# Mutations in a helical minibinder against 7,8-dihydroneopterin aldolase

The starting design was a 70-residue minibinder with two helices, and it could not be placed reliably on its target, 7,8-dihydroneopterin aldolase from Marinicella. All structures, and all gains or losses in binding, were computed rather than measured.

Target sequence: MDAITIENFRADTTIGVHDWEQQQKQPIIVNLRLECDCQEAADSDNIADALDYFTLTEHLKAFLAHNKCALIEYLAQQLIDEIFKVFPKVMAIDLHLQKPEAINNALVGVKLHRQR

Starting design: GNEEEEERRELEERAVILMALILRLMKRLAEARERPDPSEETRREIEEIKRRLEEAYDAYYEVRRELRNQ

Structure prediction before any mutation:
Amino acid sequence: MDAITIENFRADTTIGVHDWEQQQKQPIIVNLRLECDCQEAADSDNIADALDYFTLTEHLKAFLAHNKCALIEYLAQQLIDEIFKVFPKVMAIDLHLQKPEAINNALVGVKLHRQR
Amino acid sequence: GNEEEEERRELEERAVILMALILRLMKRLAEARERPDPSEETRREIEEIKRRLEEAYDAYYEVRRELRNQ
């Protein structure tokens, strides 16, 4: 399946089980592989035929700016749900969400795969 | 009862209206950003669209939060 990739998407969100984490935003890093049929855009060179990854990244940035939750697993599922809800061309998603401030000297993250 | 059902329906309708506005603003933003060597007028248009998007998203997610609390 053809796919559009978005790598190292950085945004700030409220995430974590501790009270102090719920009082502030912290950075997260998201990598996405978005399965969609690219044939029409490849044939036409018309932006209207392509997955609108600009709108997609702006939508996710807004979603994350308004988000408060505890678990990275939950947030990752919510991000996938938002993409499926707003971008009907996306048929499957591989998502890797990292929480770089979770522990010292490591990048903690979660990887999810979901199909429509 | 009926009061809660009517309130939920009103919130859902408002969420649909706000998402439609957001998508129209995103389309305008994408079109404005595609202009090469943007003029000062274009830069001002982009900032105004961003301001309207911020307001629309704030309202949209307030509605979404209220729906979740139903």

Mutations always refer to the binder. Each variant was made from and compared with the current lead, initially the starting design.

## 1. Ala30Glu + Asp58Ser

Ala30Glu + Asp58Ser gave a poorer predicted binder. It added a negative charge to helix 1 and removed one from helix 2, but neither design had a dependable pose to explain the result.

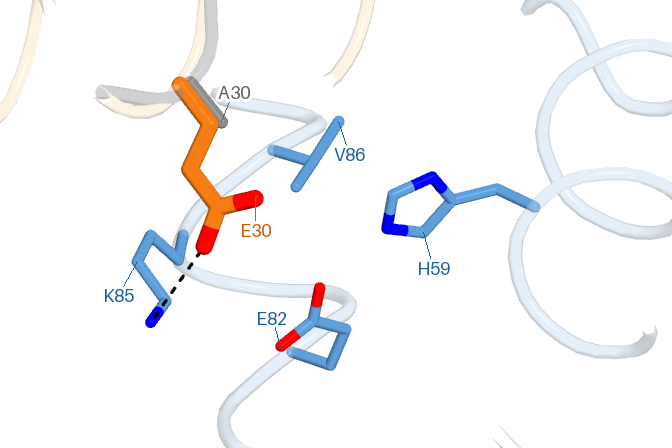
Ala30Glu near target His59, Glu82, Lys85 and Val86, with the old binder overlaid on the new pose (old side chain gray, new orange, target blue). These views use one predicted model apiece and draw its polar contacts as dashes; the text goes by what most predictions agree on, which may be fewer bonds.

## 2. Met26Gln + Leu29Glu + Ala30Gly + Glu34Gln

The helix 1 variant Met26Gln + Leu29Glu + Ala30Gly + Glu34Gln was a poorer predicted binder. Lost hydrophobic surface and a helix-weakening glycine may have contributed, although its placement remained uncertain.

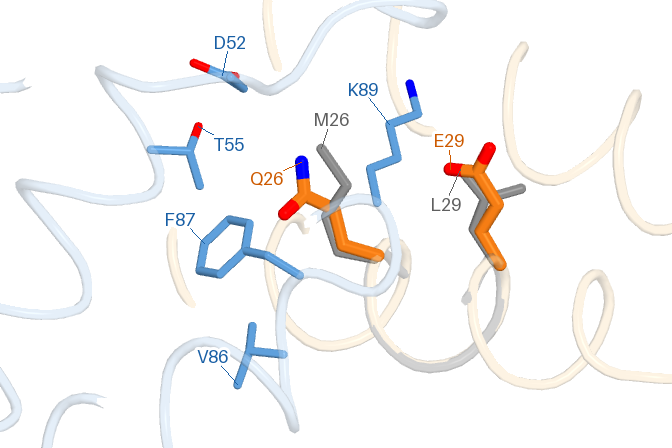
Met26Gln and Leu29Glu near target Asp52, Thr55, Val86 and Phe87, with the old binder overlaid on the new pose.

## 3. Tyr57Leu + Tyr61Leu

Tyr57Leu + Tyr61Leu made the design a poorer predicted binder. Exchanging these helix 2 rings for smaller aliphatic side chains produced no interpretable interface.

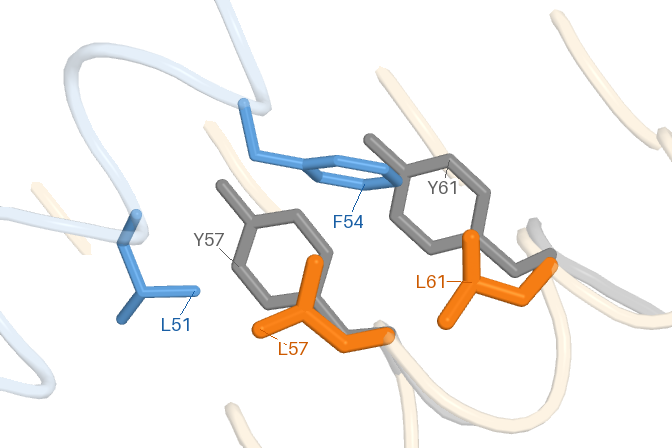
Tyr57Leu and Tyr61Leu near target Leu51 and Phe54, with the old binder overlaid on the new pose.

## 4. Leu29Arg + Tyr60Phe + Tyr61Asp + Arg64Met

With Leu29Arg + Tyr60Phe + Tyr61Asp + Arg64Met, the design was a poorer predicted binder. Charges replaced a leucine on helix 1 and a tyrosine on helix 2, but without a reliable pose the cause was unclear.

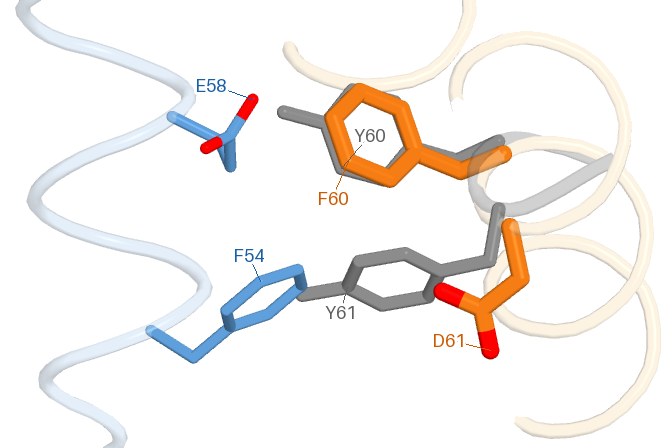
Tyr61Asp and Tyr60Phe near target Phe54 and Glu58, with the old binder overlaid on the new pose.

## 5. Met19Glu + Leu23Ile + Leu29Ala + Tyr61Phe

Met19Glu + Leu23Ile + Leu29Ala + Tyr61Phe yielded a poorer predicted binder. Helix 1 lost nonpolar bulk and helix 2 a hydroxyl, but no contacts could be assigned. The starting design remained the current lead.

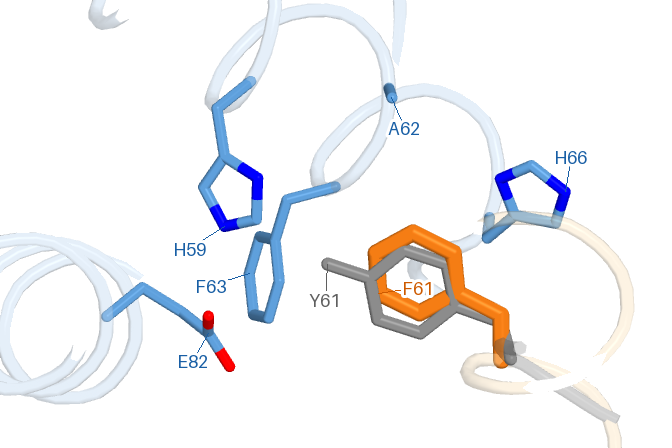
Tyr61Phe near target His59, Ala62, Phe63, His66 and Glu82.

## 6. Ala30Asn + Tyr57Leu + Glu62Gly + Arg65Phe

Ala30Asn + Tyr57Leu + Glu62Gly + Arg65Phe produced a far better predicted binder, which became the current lead. It adopted a defined pose, with Phe65 of helix 2 against target Phe63, His66 and Asn67, and Leu57 against target Glu58 and His59. Binder Asn30 only grazed target Ile47 and Asp52, as Gly62 did target His66.

A phenyl ring plausibly suited the target's aromatic patch better than a charged, flexible arginine, though no mutation was isolated. Tyr57Leu had also appeared in variant 3, but this time binder Tyr61 was retained.

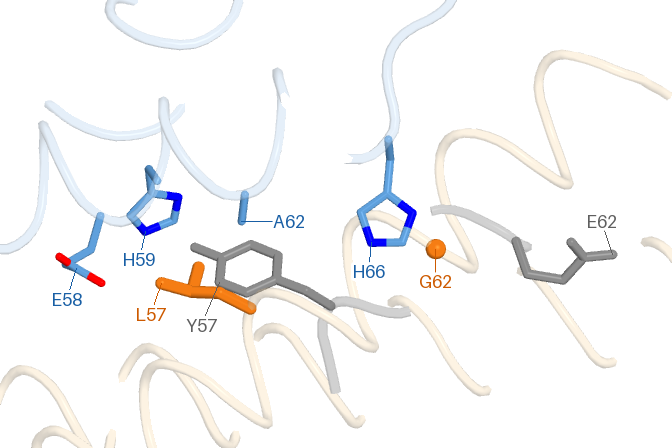
Tyr57Leu and Glu62Gly beside target Glu58, His59, Ala62 and His66.

## 7. Met19Glu + Glu54Ser

The Met19Glu + Glu54Ser variant was a better predicted binder, and both mutations were carried forward. Binder position 19 exchanged a marginal contact with target His59 for one with the positively charged Lys85. On helix 2, Glu54 had skimmed target Glu58 and Lys61, whereas Ser54 skimmed only Glu58.

Better charge matching at either site may have outweighed the loss of a hydrogen bond from binder Glu34 to the backbone of target Ala48.

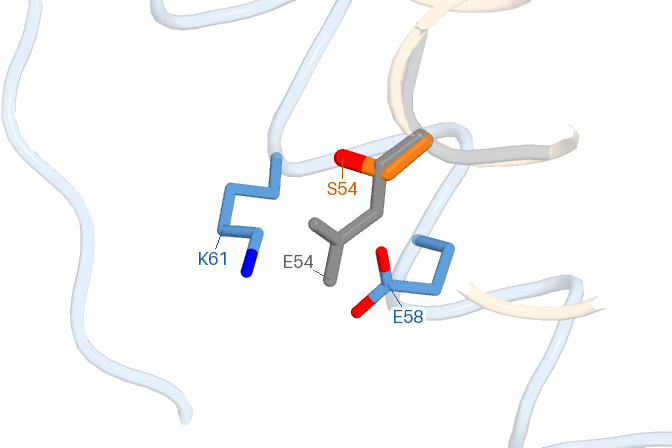
Glu54Ser beside target Glu58 and Lys61.

## 8. Arg33Tyr + Leu57Glu

Arg33Tyr + Leu57Glu resulted in a far poorer predicted binder that could no longer be placed reliably. In the current lead, Arg33 lay against target Ile47 and formed a salt bridge with target Asp52, which tyrosine cannot do. Glutamate in place of binder Leu57 would also put a like charge beside target Glu58. Either change could have been responsible.

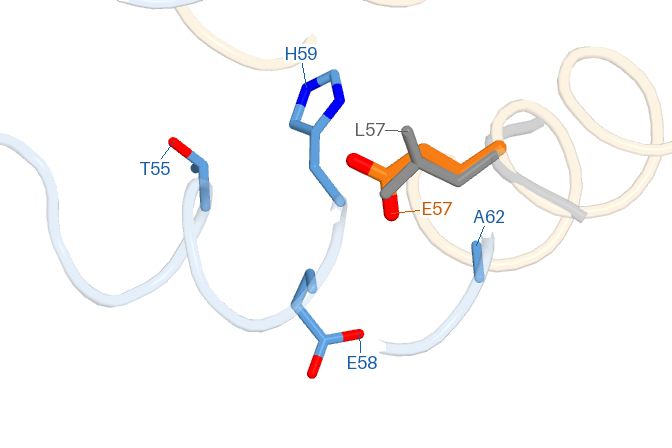
Leu57Glu near target Thr55, Glu58, His59 and Ala62, with the variant overlaid on the earlier pose.

## 9. Ile22Thr + Glu34Ser

Ile22Thr + Glu34Ser gave a better predicted binder and became the current lead. On helix 1, Thr22 lost isoleucine's faint contact with target His59. Binder Glu34 had rested on target Ala48, while Ser34 merely brushed target Asn46, Ile47 and Ala48.

These light contacts did not explain the gain. A new salt bridge between binder Glu19 and target Lys85 may have contributed.

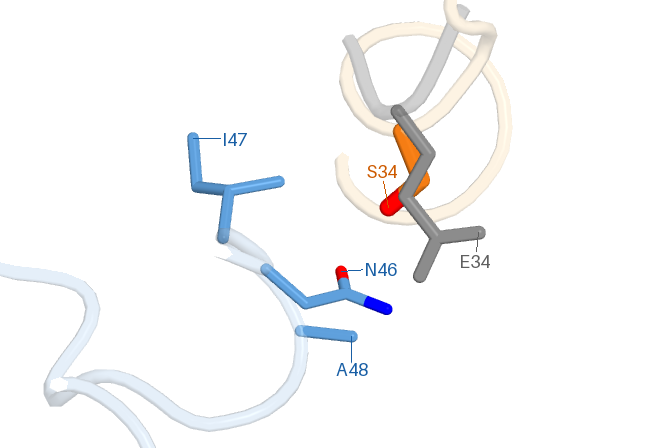
Glu34Ser beside target Asn46, Ile47 and Ala48.

## 10. Tyr61Phe + Phe65Leu

Tyr61Phe + Phe65Leu made a poorer predicted binder. The ring at binder position 61 still sat among target His59, Ala62, Phe63, His66 and Glu82, but without its hydroxyl it lost the hydrogen bond to Glu82. Binder Leu65 scarcely reached target His66, whereas phenylalanine had covered Phe63, His66 and Asn67. Both losses plausibly mattered. Binder Met26 also traded target His59 for Val86.

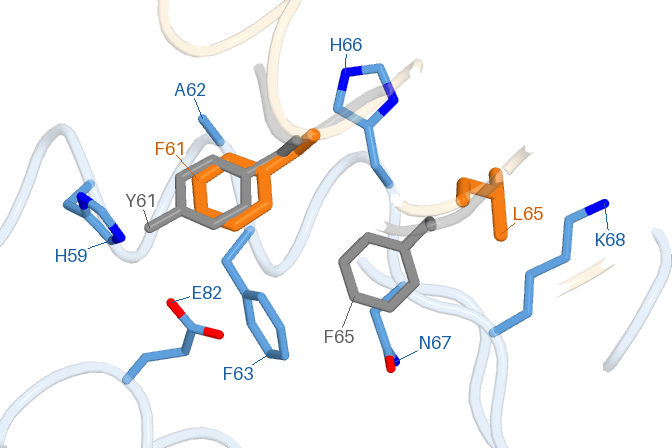
Tyr61Phe and Phe65Leu beside target His59, Phe63, His66, Asn67 and Glu82.

## 11. Met26Asn + Leu53Ala + Tyr60Phe + Phe65Tyr

The combination Met26Asn + Leu53Ala + Tyr60Phe + Phe65Tyr was a much poorer predicted binder. Binder Met26 had spanned target Thr55, His59 and Phe87, but asparagine only grazed Thr55, which binder Ala53 no longer reached. Binder Phe60 lost the hydrogen bond to target Lys85, and Tyr65 lay against target His66 and Lys68, leaving Phe63 and Asn67.

Binder Asp58 gained packing against target His66, but the binder's Glu19 salt bridge and Asn30 packing disappeared. The penalty probably reflected accumulated losses.

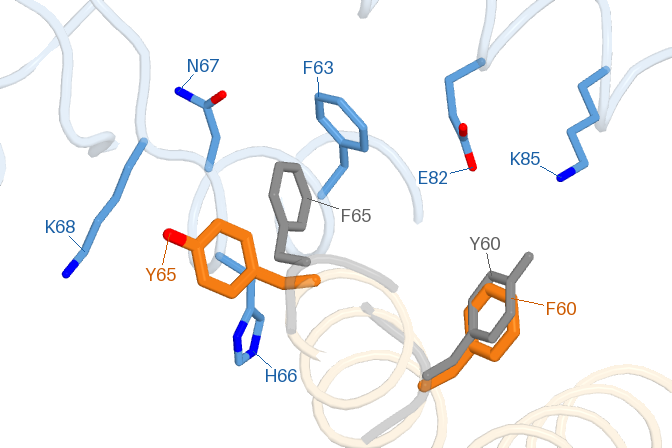
Phe65Tyr and Tyr60Phe beside target Phe63, His66, Lys68, Glu82 and Lys85.

## 12. Asn30Tyr + Ser34Thr + Lys50Val + Phe65Asn

Asn30Tyr + Ser34Thr + Lys50Val + Phe65Asn led to a far poorer predicted binder. Binder Tyr30 added a hydrogen bond to the backbone of target Ala48, Thr34 settled against target Ile47, and Val50 kept lysine's contact with target Phe54. Binder Asn65, however, retained only target His66. Losing the ring against target Phe63 was the likeliest cause, though it was not tested alone.

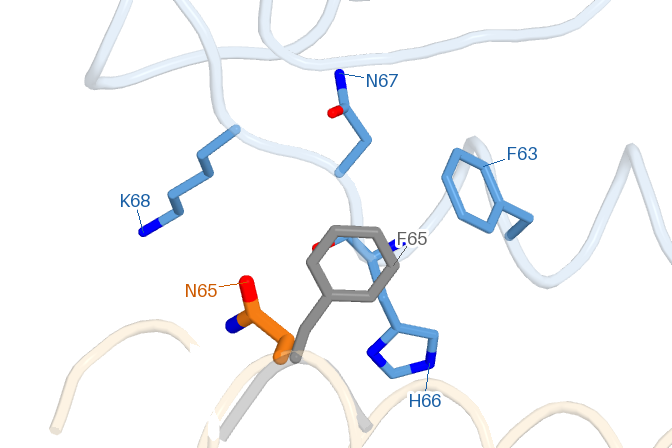
Phe65Asn beside target Phe63, His66, Asn67 and Lys68.

## 13. Leu53Thr + Tyr61Val

After Leu53Thr + Tyr61Val, the design was a much poorer predicted binder. Binder Thr53 lost target Thr55, and Val61 kept target Ala62, Phe63 and His66 but reached neither His59 nor Glu82. Binder Met26 left target His59 and Phe87, and the Glu19 salt bridge broke.

A new hydrogen bond from binder Ser54 to target Glu58 did not compensate. The short, β-branched replacements probably underfilled the interface and may have weakened helix 2.

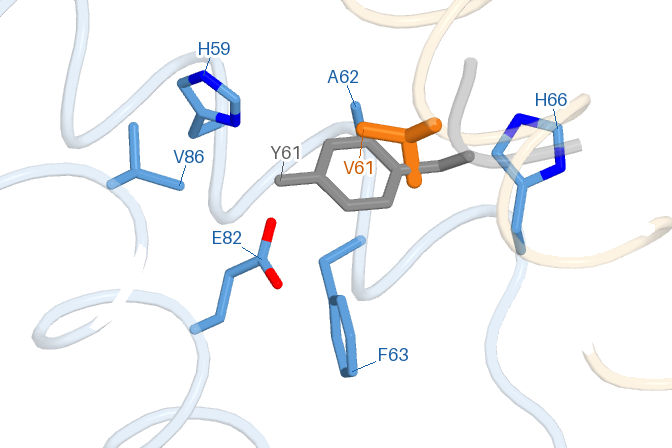
Tyr61Val beside target His59, Ala62, Phe63, His66 and Glu82.

## 14. Met26Leu + Arg33Lys

Met26Leu + Arg33Lys yielded a poorer predicted binder. Binder Leu26 kept only target Thr55, while Lys33 brushed target Ile47 and made no salt bridge with Asp52. The binder also lost its Glu19 salt bridge and the packing of Asn30 and Leu53. Lysine preserved the charge but apparently could not replace arginine's longer reach and guanidinium group.

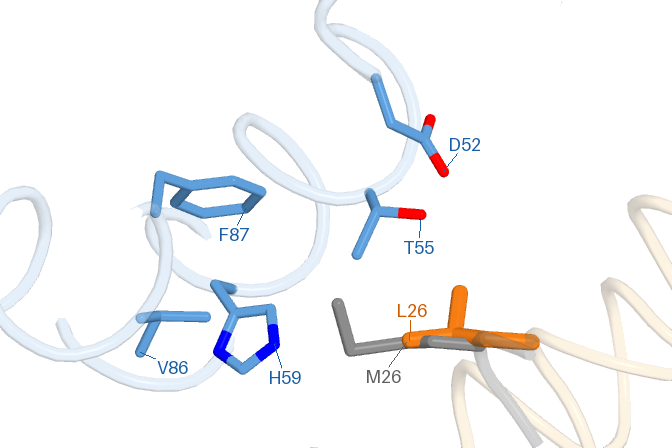
Met26Leu beside target Asp52, Thr55, His59, Val86 and Phe87.

## 15. Glu19Asp + Leu29Gln + Arg33Lys + Phe65Met

The Glu19Asp + Leu29Gln + Arg33Lys + Phe65Met variant was a far poorer predicted binder. The binder's shorter Asp19 and Lys33 lost the salt bridges to target Lys85 and Asp52, respectively. Binder Gln29 exchanged packing against target Phe54 for a hydrogen bond to Thr55, from which binder Leu53 withdrew. Binder Met65 kept target His66 and Asn67 but missed Phe63, suggesting that hydrophobicity alone was insufficient there.

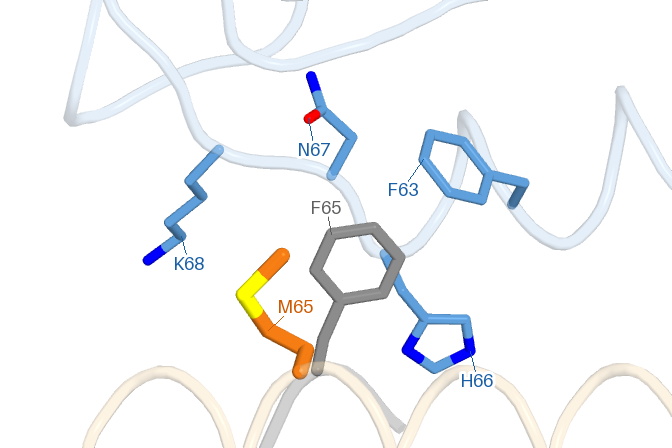
Phe65Met beside target Phe63, His66, Asn67 and Lys68.

## 16. Leu23Glu + Met26Thr + Thr42Val + Arg64Val

Leu23Glu + Met26Thr + Thr42Val + Arg64Val gave a comparable predicted binder and was not carried forward. Binder positions 23 and 42 had no persistent target contact before or after, and Thr26 only skimmed target Asp52 and Thr55. Removing binder Arg64 eliminated both a salt bridge with target Glu82 and a like-charge approach to target Lys85, effects that may have cancelled.

The binder's Glu19, Asn30 and Leu53 contacts were lost, as in variant 14. These and the Met26 packing thus seemed dispensable here, pointing tentatively to Arg33Lys as that earlier variant's liability.

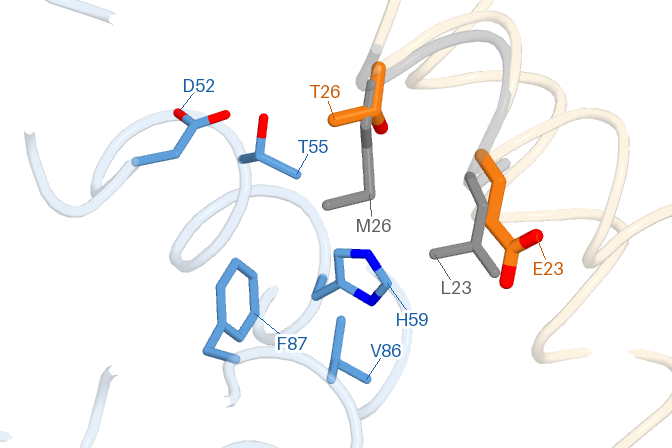
Met26Thr and Leu23Glu near target Asp52, Thr55, His59, Val86 and Phe87.

## 17. Met26Arg + Leu29Val + Tyr61Arg + Phe65Leu

Met26Arg + Leu29Val + Tyr61Arg + Phe65Leu produced a far poorer predicted binder with a different pose. Binder Arg61 lay against target Phe54, away from the tyrosine's site, while the binder's Val29 and Leu65 made no lasting contact. Binder Arg26 formed a salt bridge with target Asp52 and hydrogen bonds to the backbone of target Ala48 and Ala50. These polar gains apparently could not replace the aromatic packing.

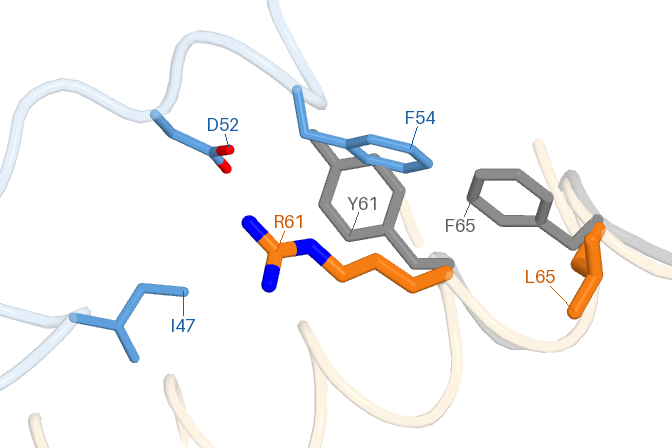
Tyr61Arg and Phe65Leu with target Ile47, Asp52 and Phe54, the old binder overlaid on the new pose.

## The final design and the target's preferences

Variant 9 was the best design and a far better predicted binder than the start, with a confidently modelled interface. It carried Met19Glu + Ile22Thr + Ala30Asn + Glu34Ser + Glu54Ser + Tyr57Leu + Glu62Gly + Arg65Phe.

Final design: GNEEEEERRELEERAVILEALTLRLMKRLNEARSRPDPSEETRREIEEIKRRLSEALDAYYGVRFELRNQ

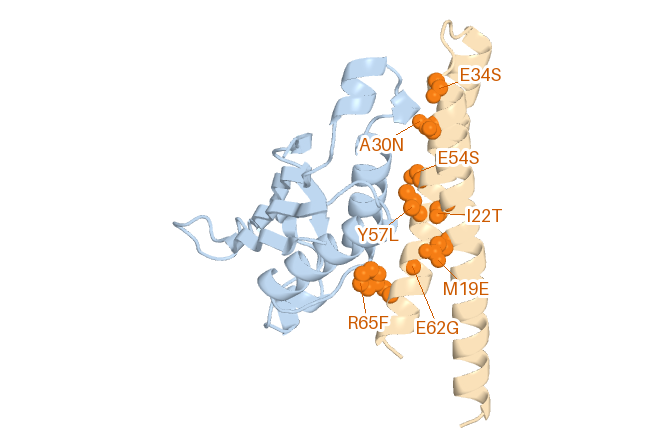
The final complex, with the target pale blue, the binder pale orange and side chains that differ from the start as orange spheres.

Because mutations always came in groups, preferences at single positions remained inferences. The predictions most consistently favored aromatic residues on binder helix 2: Tyr61, lying across target His59, Ala62, Phe63 and His66 while hydrogen bonding to Glu82, and Phe65, covering target Phe63, His66 and Asn67. They also favored a nonpolar Leu57 beside target Glu58 and His59, and Arg33 on helix 1 paired with target Asp52.

Supporting contacts came from binder Leu29 and Lys50 on target Phe54, and from hydrogen bonds linking binder Asp58, Tyr60 and Arg68 to target His66, Lys85 and the Lys68 backbone, respectively. Binder positions 23, 26, 42 and 64 tolerated change in one combination.

The predictions disfavored variants that replaced Tyr61 or Phe65, even with similar rings, shortened Arg33 to lysine, or placed glutamate at binder position 54 or 57, near target Glu58.